The starting design is a 94-residue minibinder against a bacterial SDR family NAD(P)-dependent oxidoreductase.

Target sequence: MGKLDGKVALITGGAAGIGRQTALLFAKEGAKVVITDISEEEGHKVLQEIKEINKDALFVKHDVSKEEDWKNVVSETTLHCKMKCNS

Starting binder sequence: PRRGVVIELTDEEEPPPDDSAFGDYAIAIIFDPETNDIYLILPPRGEVSERDMRRLARRLLRRLRRIIKRLNPRARFKLVDEDDDPADLVVVAQ

Here is the predicted structure of the unmutated complex.
Amino acid sequence: MGKLDGKVALITGGAAGIGRQTALLFAKEGAKVVITDISEEEGHKVLQEIKEINKDALFVKHDVSKEEDWKNVVSETTLHCKMKCNS
Amino acid sequence: PRRGVVIELTDEEEPPPDDSAFGDYAIAIIFDPETNDIYLILPPRGEVSERDMRRLARRLLRRLRRIIKRLNPRARFKLVDEDDDPADLVVVAQ
């Protein structure tokens, strides 16, 4: 039983480095993980690693310098959380 | 180990965030749909100066507060020191 079971985690820069390590840790703790990164290729590679731990995972392309991308990322994360919670 | 960090937010304290700086950090945001709590976890302090981490957190919280409150008015924002184990998060009520 993970300490983050039932929670949704959004990690920016999740395709590499500390972001990737954090995403894997949160998935191991039971969180539904949403990673974001500007690199779609690297993001999808890490997404597959996360799904081996917790199938409820999502990747969203995210340019953190653009406010509209933040709005989209938050909306996708919130929608992901609400849809899972309504089941 | 720390239990949490309270970051003061003011309407007039800082200019709008410079979003380009977010690209150098891995920022984690945890949404708890049961409590409507939202946790912000900052990078380890040893790799980023505390001043830069606090500036980044303030920018992110202002941005996120506007966006998230429109989608979920009951959201409660909490900041967690990255030195804490994320699985042992300490909640600081707003």
């Amino acid at each position: 039983m993970g300490k983050l079971d039932g929670k949704v985690a959004l990690i920016t820069g999740g395709a590499a480095g500390i972001g990737r390590q954090t995403a894997l840790l949160f998935a191991k703790e039971g969180a539904k993980v949403v990673i974001t990164d500007i690199s779609e290729e690297e993001g999808h590679k890490v997404l597959q690693e996360i799904k081996e731990i917790n199938k409820d995972a999502l990747f969203v392309k995210h340019d953190v310098s653009k406010e509209e991308d933040w709005k989209n990322v938050v909306s996708e994360t919130t929608l992901h959380c609400k849809m899972k919670c309504n089941s | 180990p720390r239990r949490g960090v309270v970051i003061e937010l003011t309407d007039e304290e800082e200019p709008p965030p410079d979003d380009s700086a977010f690209g150098d950090y891995a920022i984690a945001i945890i949404f708890d749909p049961e409590t409507n709590d939202i946790y912000l976890i900052l990078p380890p302090r040893g790799e980023v100066s505390e001043r830069d981490m606090r500036r980044l957190a303030r920018r992110l919280l202002r941005r996120l507060r506007r966006i998230i409150k429109r989608l979920n008015p009951r959201a409660r924002f909490k900041l967690v020191d990255e030195d804490d184990d994320p699985a042992d998060l300490v909640v600081v009520a707003q």

The binder's first strand pairs with a target strand through backbone hydrogen bonds, Ile27 to target Thr12, Ile29 to target Leu10 and Phe31 to target Val8. On one side, the binder's second helix lies along the target helix carrying Trp70 and Val74. On the other, its strands cover target Ile18 and Phe26. All structures and binding changes here are computed predictions, not experimental observations.

Trial 1 makes Gly23Arg + Asn72Ile in the binder. Gly23, in the first helix, only grazes target Val64, and loop residue Asn72 has no lasting contact. The pair is predicted to be beneficial and becomes the baseline. Arg23 forms a salt bridge with target Asp63, hydrogen-bonds to Ser65 and rests against Val64, while Ile72 reaches target Thr78. Either newly engaged position could explain the gain.

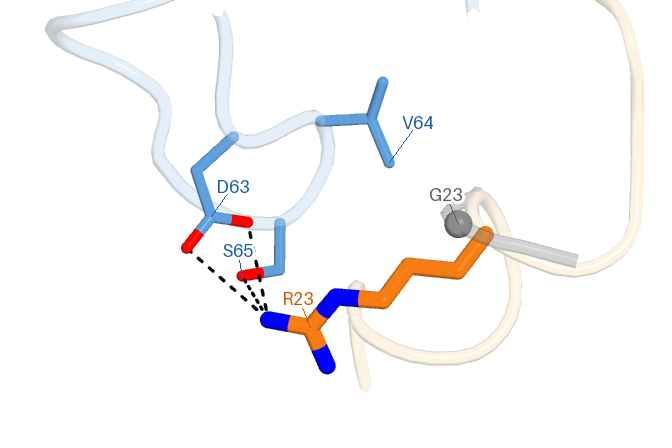
Binder mutation Gly23Arg, with the old residue in gray, the new one in orange and target Asp63, Val64 and Ser65 in blue. In every panel, a dashed line is a polar contact in that particular model; the text counts only contacts that most of the models share.

Trial 2 is Ile29Leu + Pro43Phe. Ile29 pairs with and leans on target Leu10, while Pro43, in the second strand, just brushes target Ile18 and Thr22. The prediction is helpful, and both mutations are kept. Leu29 repeats the old contacts, whereas Phe43 settles against Ile18 and Thr22, so covering that helix surface with a ring is the likelier benefit.

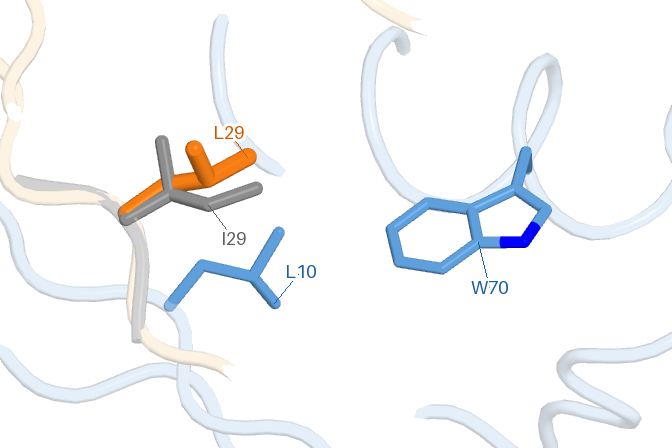
Ile29Leu beside target Leu10 and Trp70.

Trial 3 tests Ile27Gln + Ile67Glu. Ile27's side chain touches target Thr12 and Trp70, and Ile67, in the second helix, touches target Lys71 and Val74. The combination is predicted to be very harmful and is dropped. Gln27 adds a hydrogen bond to Thr12 but gives up both packing contacts, and Glu67 loses Val74. Polar groups probably suit this greasy surface poorly.

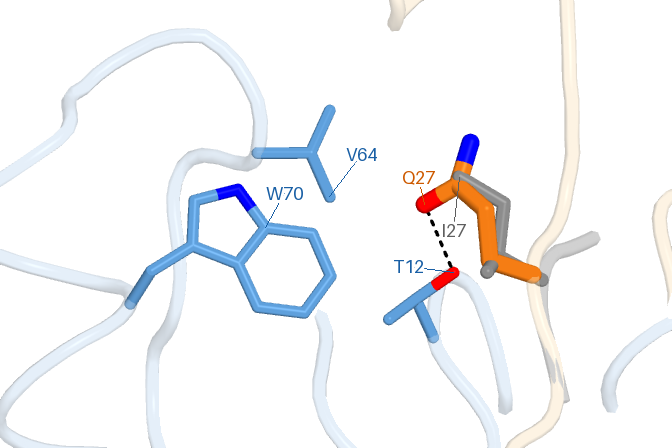
Ile27Gln with target Thr12, Val64 and Trp70.

Trial 4 combines Ile27Val + Arg45Tyr + Leu64Tyr. Ile27 and helix residue Leu64 both contact target Trp70, and loop residue Arg45 hydrogen-bonds to the backbone of target Gly13. The set is predicted to be strongly deleterious, and the baseline stays. The binder can no longer be placed reliably, so there are no new contacts to interpret. Reshaping two neighbors of Trp70 at once is one possible cause.

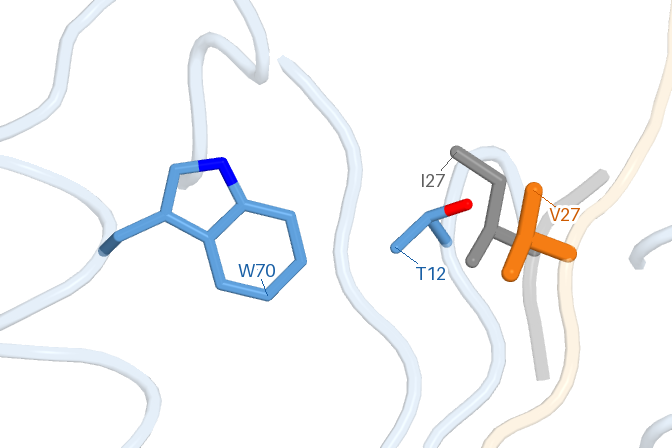
Ile27Val near target Thr12 and Trp70.

Trial 5 brings Ile30Val + Phe43Pro. Strand residue Ile30 touches target Leu4, Lys7 and Phe26, and Phe43 covers target Ile18 and Thr22. This is predicted to be harmful and is not kept. The shorter Val30 misses Leu4, and Pro43 holds no stable contact. Lost nonpolar coverage at either site could be responsible.

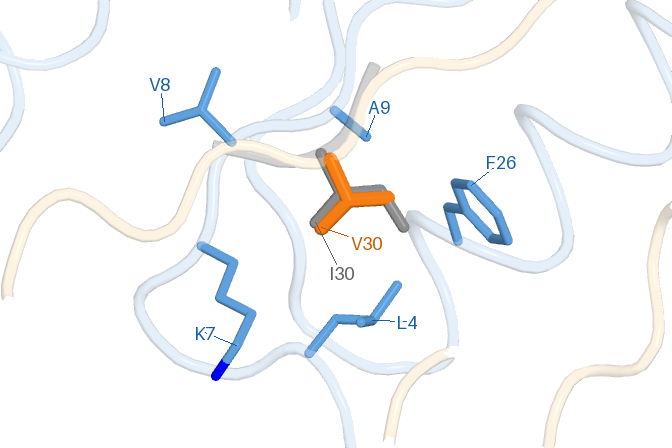
Ile30Val among target Leu4, Lys7, Val8, Ala9 and Phe26.

Trial 6 is Ile27His + Leu64Pro + Ile67Phe, replacing two residues that touch target Trp70 and one that touches target Lys71 and Val74. The predicted effect is severely deleterious, and the set is discarded. The binder shifts, and His27 loses Trp70, although Pro64 and Phe67 both contact it. Proline tends to disrupt a helix, which may outweigh the broader reach of Phe67.

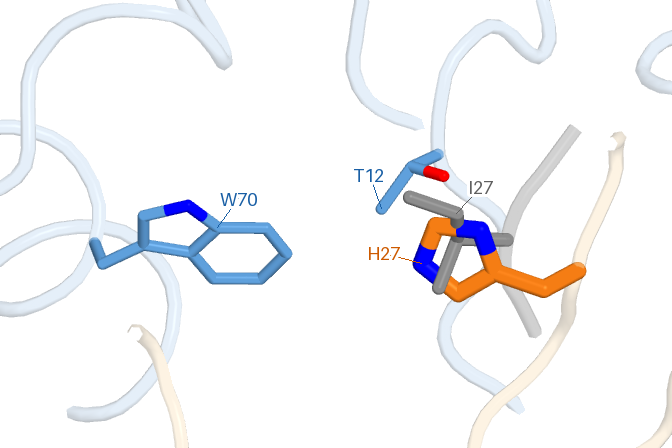
Ile27His with target Thr12 and Trp70.

Trial 7 pairs Ile27Leu + Leu71Trp. Ile27 sits against target Thr12 and Trp70, and Leu71, at the end of the second helix, against target Val74 and Ser75. The pair is predicted to be very harmful, leaving the baseline unchanged. Both new residues keep the old partners, though binder Ile72 loses target Thr78. The contacts do little to explain so large a drop.

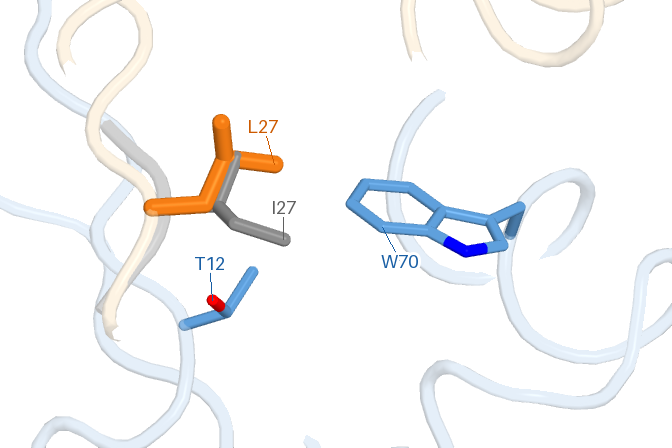
Ile27Leu next to target Thr12 and Trp70.

Trial 8 introduces Phe22Arg + Leu29Met. Phe22, in the first helix, rests on target Val64, and Leu29 on target Leu10. These mutations are predicted to be highly deleterious and are set aside. Met29 preserves the pairing and packing, but Arg22 finds no lasting partner, and binder Asp19 loses target Ser65. A charge in place of a nonpolar contact is the more likely problem.

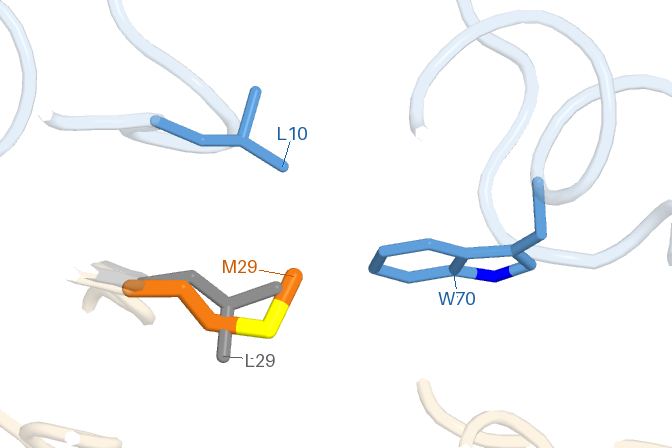
Leu29Met with target Leu10 and Trp70.

Trial 9 makes Arg23Gly + Phe43Pro, restoring two starting residues. In this baseline Arg23 touches target Val64, and Phe43 touches target Ile18 and Thr22. The reversal is predicted to be harmful and is not adopted. Gly23 hardly reaches Val64, and Pro43 again falls out of contact, suggesting that at least one of the larger side chains matters.

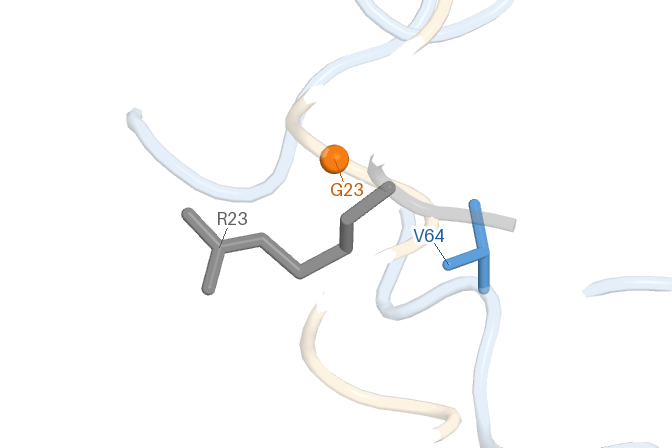
Arg23Gly beside target Val64.

Trial 10 is Ile67Leu + Ala87Gln. Ile67 contacts target Lys71 and Val74, while loop residue Ala87 has no stable partner. The result is predicted to be neutral, so the baseline stands. Leu67 keeps both contacts and adds target Trp70, and Gln87 stays unengaged. Position 67 appears to accept another aliphatic side chain of the same size.

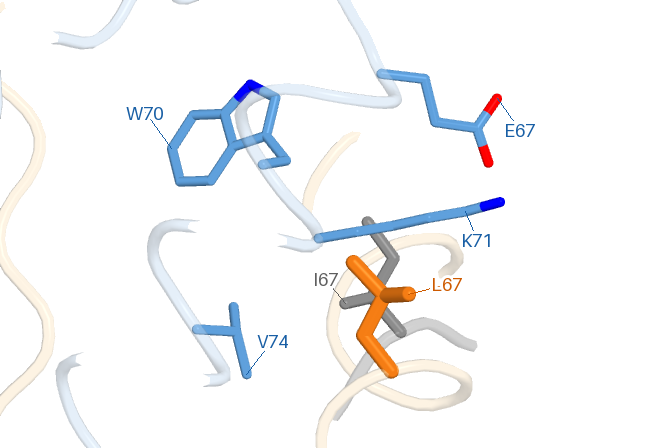
Ile67Leu among target Glu67, Trp70, Lys71 and Val74.

Trial 11 applies Ile27Thr + Leu64Ala to two residues that contact target Trp70. It is predicted to be strongly harmful and is dropped. Thr27 keeps the strand pairing but no longer packs against Thr12 or Trp70, while Ala64 still touches Trp70. Two smaller side chains probably leave the indole ring poorly enclosed.

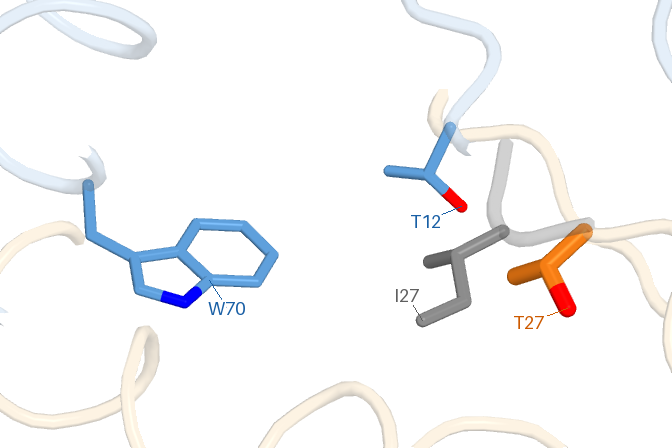
Ile27Thr with target Thr12 and Trp70.

Trial 12 combines Ala28Trp + Phe43Tyr + Arg45His. Strand residue Ala28 lightly touches target Leu10, Ile11 and Phe26, Phe43 covers target Ile18 and Thr22, and Arg45 bonds to target Gly13. The trio is predicted to be deleterious and is not retained. Trp28 reaches target Ile11, Ile18 and Thr22, but Tyr43 loses Thr22 and His45 loses the hydrogen bond. The two rings may compete for one patch.

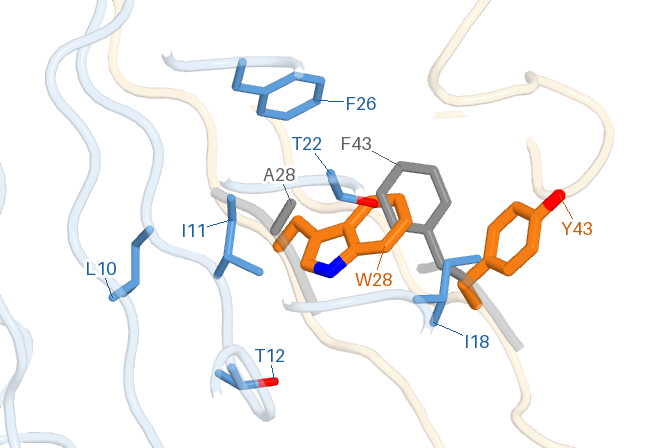
Ala28Trp and Phe43Tyr with target Leu10, Ile11, Thr12, Ile18, Thr22 and Phe26.

Trial 13 tests Phe31Tyr + Arg63Met. Phe31 pairs with target Val8 and touches it and Thr77, while Arg63, in the second helix, has no persistent contact in this baseline. The pair is predicted to be helpful and forms the new baseline. Tyr31 keeps Val8 and trades Thr77 for target Met83. Met63 lies against target Glu67 and Trp70, binder Ile67 regains Trp70, and binder Arg66 forms a salt bridge with target Glu67. A snugger fit between the helices may be the reason.

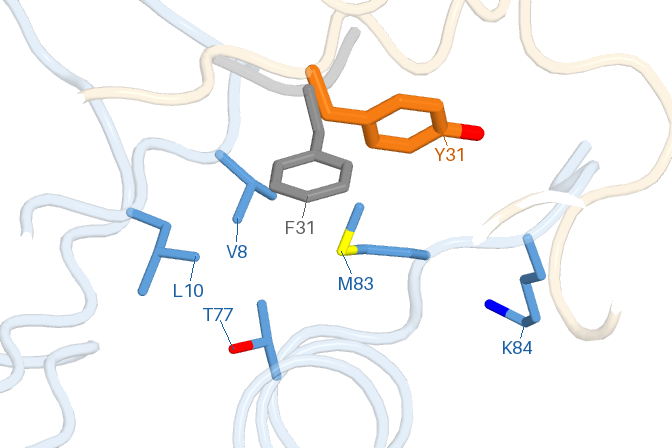
Phe31Tyr with target Val8, Leu10, Thr77, Met83 and Lys84.

Trial 14 makes Glu12Arg + Asp19His + Leu71His. Of the two loop residues, Glu12 has no regular partner and Asp19 touches target Ser65. Leu71 now contacts target Val74 and Thr78. The set is predicted to be beneficial, and all three are carried forward. His71 spans target Val74, Ser75 and Thr78, a partly polar surface that may suit imidazole. His19 keeps Ser65 and Arg12 stays unengaged, though removing two negative charges could also contribute.

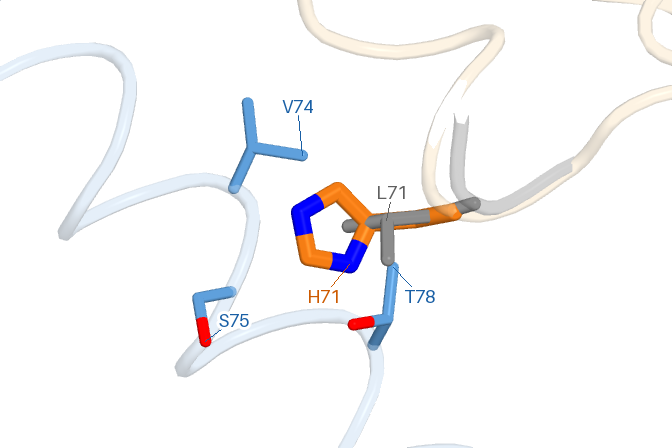
Leu71His against target Val74, Ser75 and Thr78.

Trial 15 is Ala26Thr + Ile27Leu. Strand residue Ala26 skims target Ile11, Thr12, Ile18 and Gly19, and Ile27 contacts target Thr12 and Trp70. The change is predicted to be harmful and is dropped. The contacts stay the same and offer no explanation. Since Leu27 also features in trial 7, isoleucine's beta-branched shape, well suited to strands, may matter here.

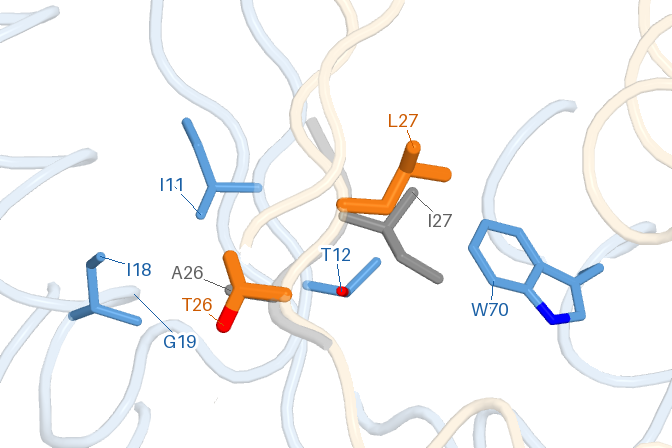
Ile27Leu and Ala26Thr with target Ile11, Thr12, Ile18, Gly19 and Trp70.

Trial 16 pairs Ile30Val + Met53Thr. Ile30 touches target Leu4, Lys7 and Phe26, and helix residue Met53 makes no sustained contact. This is predicted to be harmless, without displacing the baseline. Val30 again loses Leu4, and Thr53 gains nothing. The Leu4 contact thus looks dispensable, pointing to Phe43Pro as the likelier cause of the decline in trial 5.

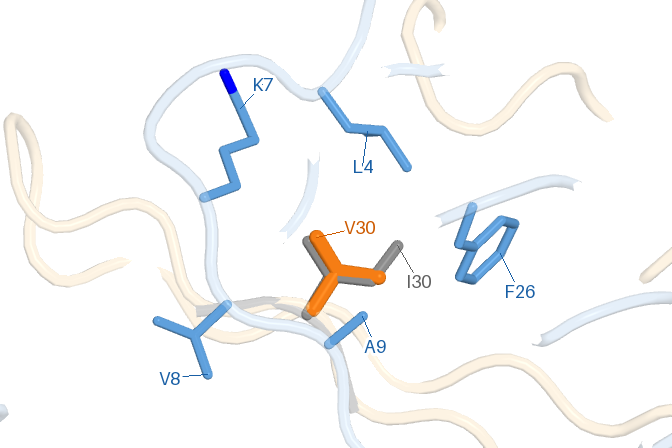
Ile30Val with target Leu4, Lys7, Val8, Ala9 and Phe26.

Trial 17 brings Ala28Tyr + Ile30Trp + Val92Lys. Ala28 and Ile30 both touch target Phe26, Ile30 also reaches target Leu4 and Lys7, and loop residue Val92 is unengaged. The set is predicted to be deleterious and is discarded. Tyr28 contacts target Ile11 and Thr22, while binder Phe43 loses Ile18 and Thr22. Trp30 keeps only Leu4, and Lys92 approaches the like charge of target Lys3. As in trial 12, a ring at 28 seems to crowd position 43, and repulsion may add to the cost.

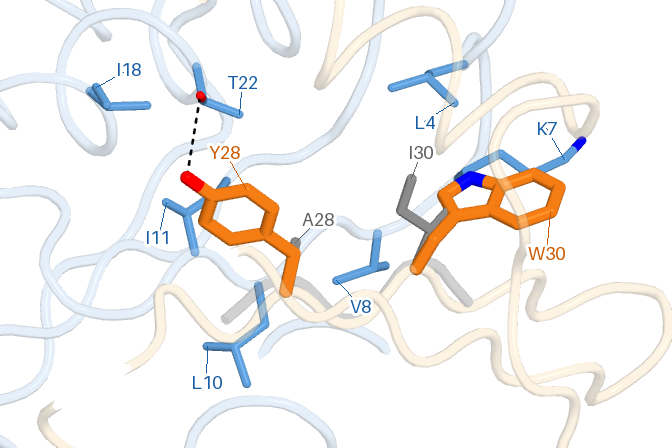
Ile30Trp and Ala28Tyr with target Leu4, Lys7, Val8, Leu10, Ile11, Ile18 and Thr22.

Trial 18 is His19Leu + Phe22Val. His19 touches target Ser65, and Phe22 touches target Val64 and Trp70. The pair is predicted to be neutral, and the baseline is retained. Leu19 keeps Ser65 and Val22 keeps Val64, though it loses Trp70 and binder Arg23 loses Val64. Alongside trial 8, this suggests that position 22 depends more on nonpolar character than on a ring.

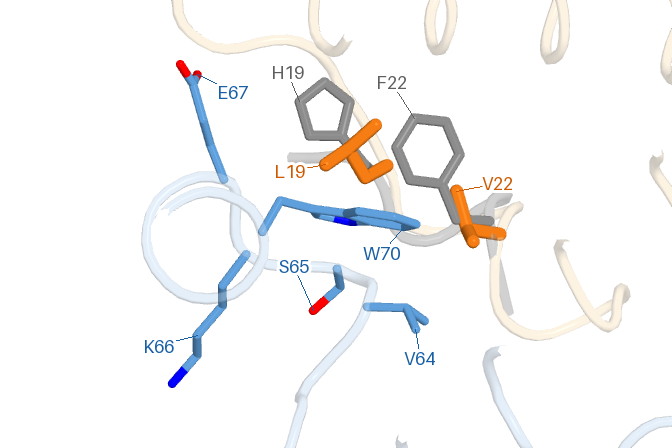
His19Leu and Phe22Val with target Val64, Ser65, Lys66, Glu67 and Trp70.

The best design is the baseline from trial 14, carrying Glu12Arg + Asp19His + Gly23Arg + Ile29Leu + Phe31Tyr + Pro43Phe + Arg63Met + Leu71His + Asn72Ile. It is predicted to bind far better than the start, with a confidently modelled interface.

Final binder sequence: PRRGVVIELTDREEPPPDHSAFRDYAIALIYDPETNDIYLILFPRGEVSERDMRRLARRLLRMLRRIIKRHIPRARFKLVDEDDDPADLVVVAQ

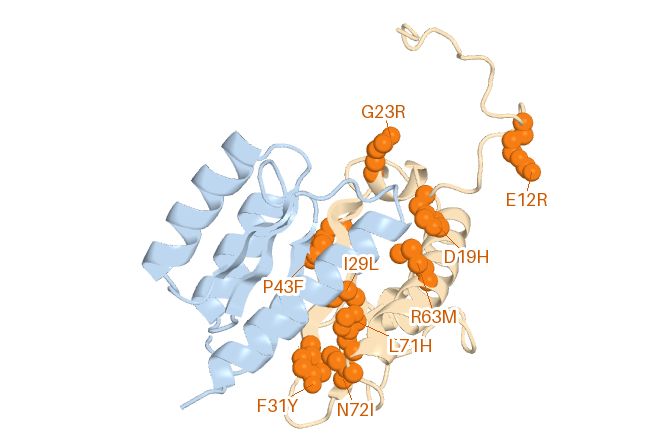
The final complex, with the target in pale blue, the binder in pale orange and side chains that differ from the start as orange spheres.

The predictions favor a binder that pairs its strand with target Val8, Leu10 and Thr12 through positions 31, 29 and 27, and surrounds target Trp70 and Val74 with nonpolar side chains at 22, 27, 60, 63, 64, 67 and 68. Ile27 looks least replaceable, since every trial altering it fares worse, although none alters it alone. On the other face, they favor Phe43 over target Ile18 and Thr22, a small residue at 28, and isoleucine or valine at 30 against target Phe26. Polar residues fit at the rim, with Arg23 at target Asp63 and Ser65, Asp32 at target Lys7, Arg66 at target Glu67 and His71 along target Ser75 and Thr78.

With the caution that mutations always come in groups, the predictions disfavor polar or charged side chains at binder positions 22, 27 and 67, proline at 43 or 64, shrinking 27 and 64 together, and bulky rings at 28, 30 or 71.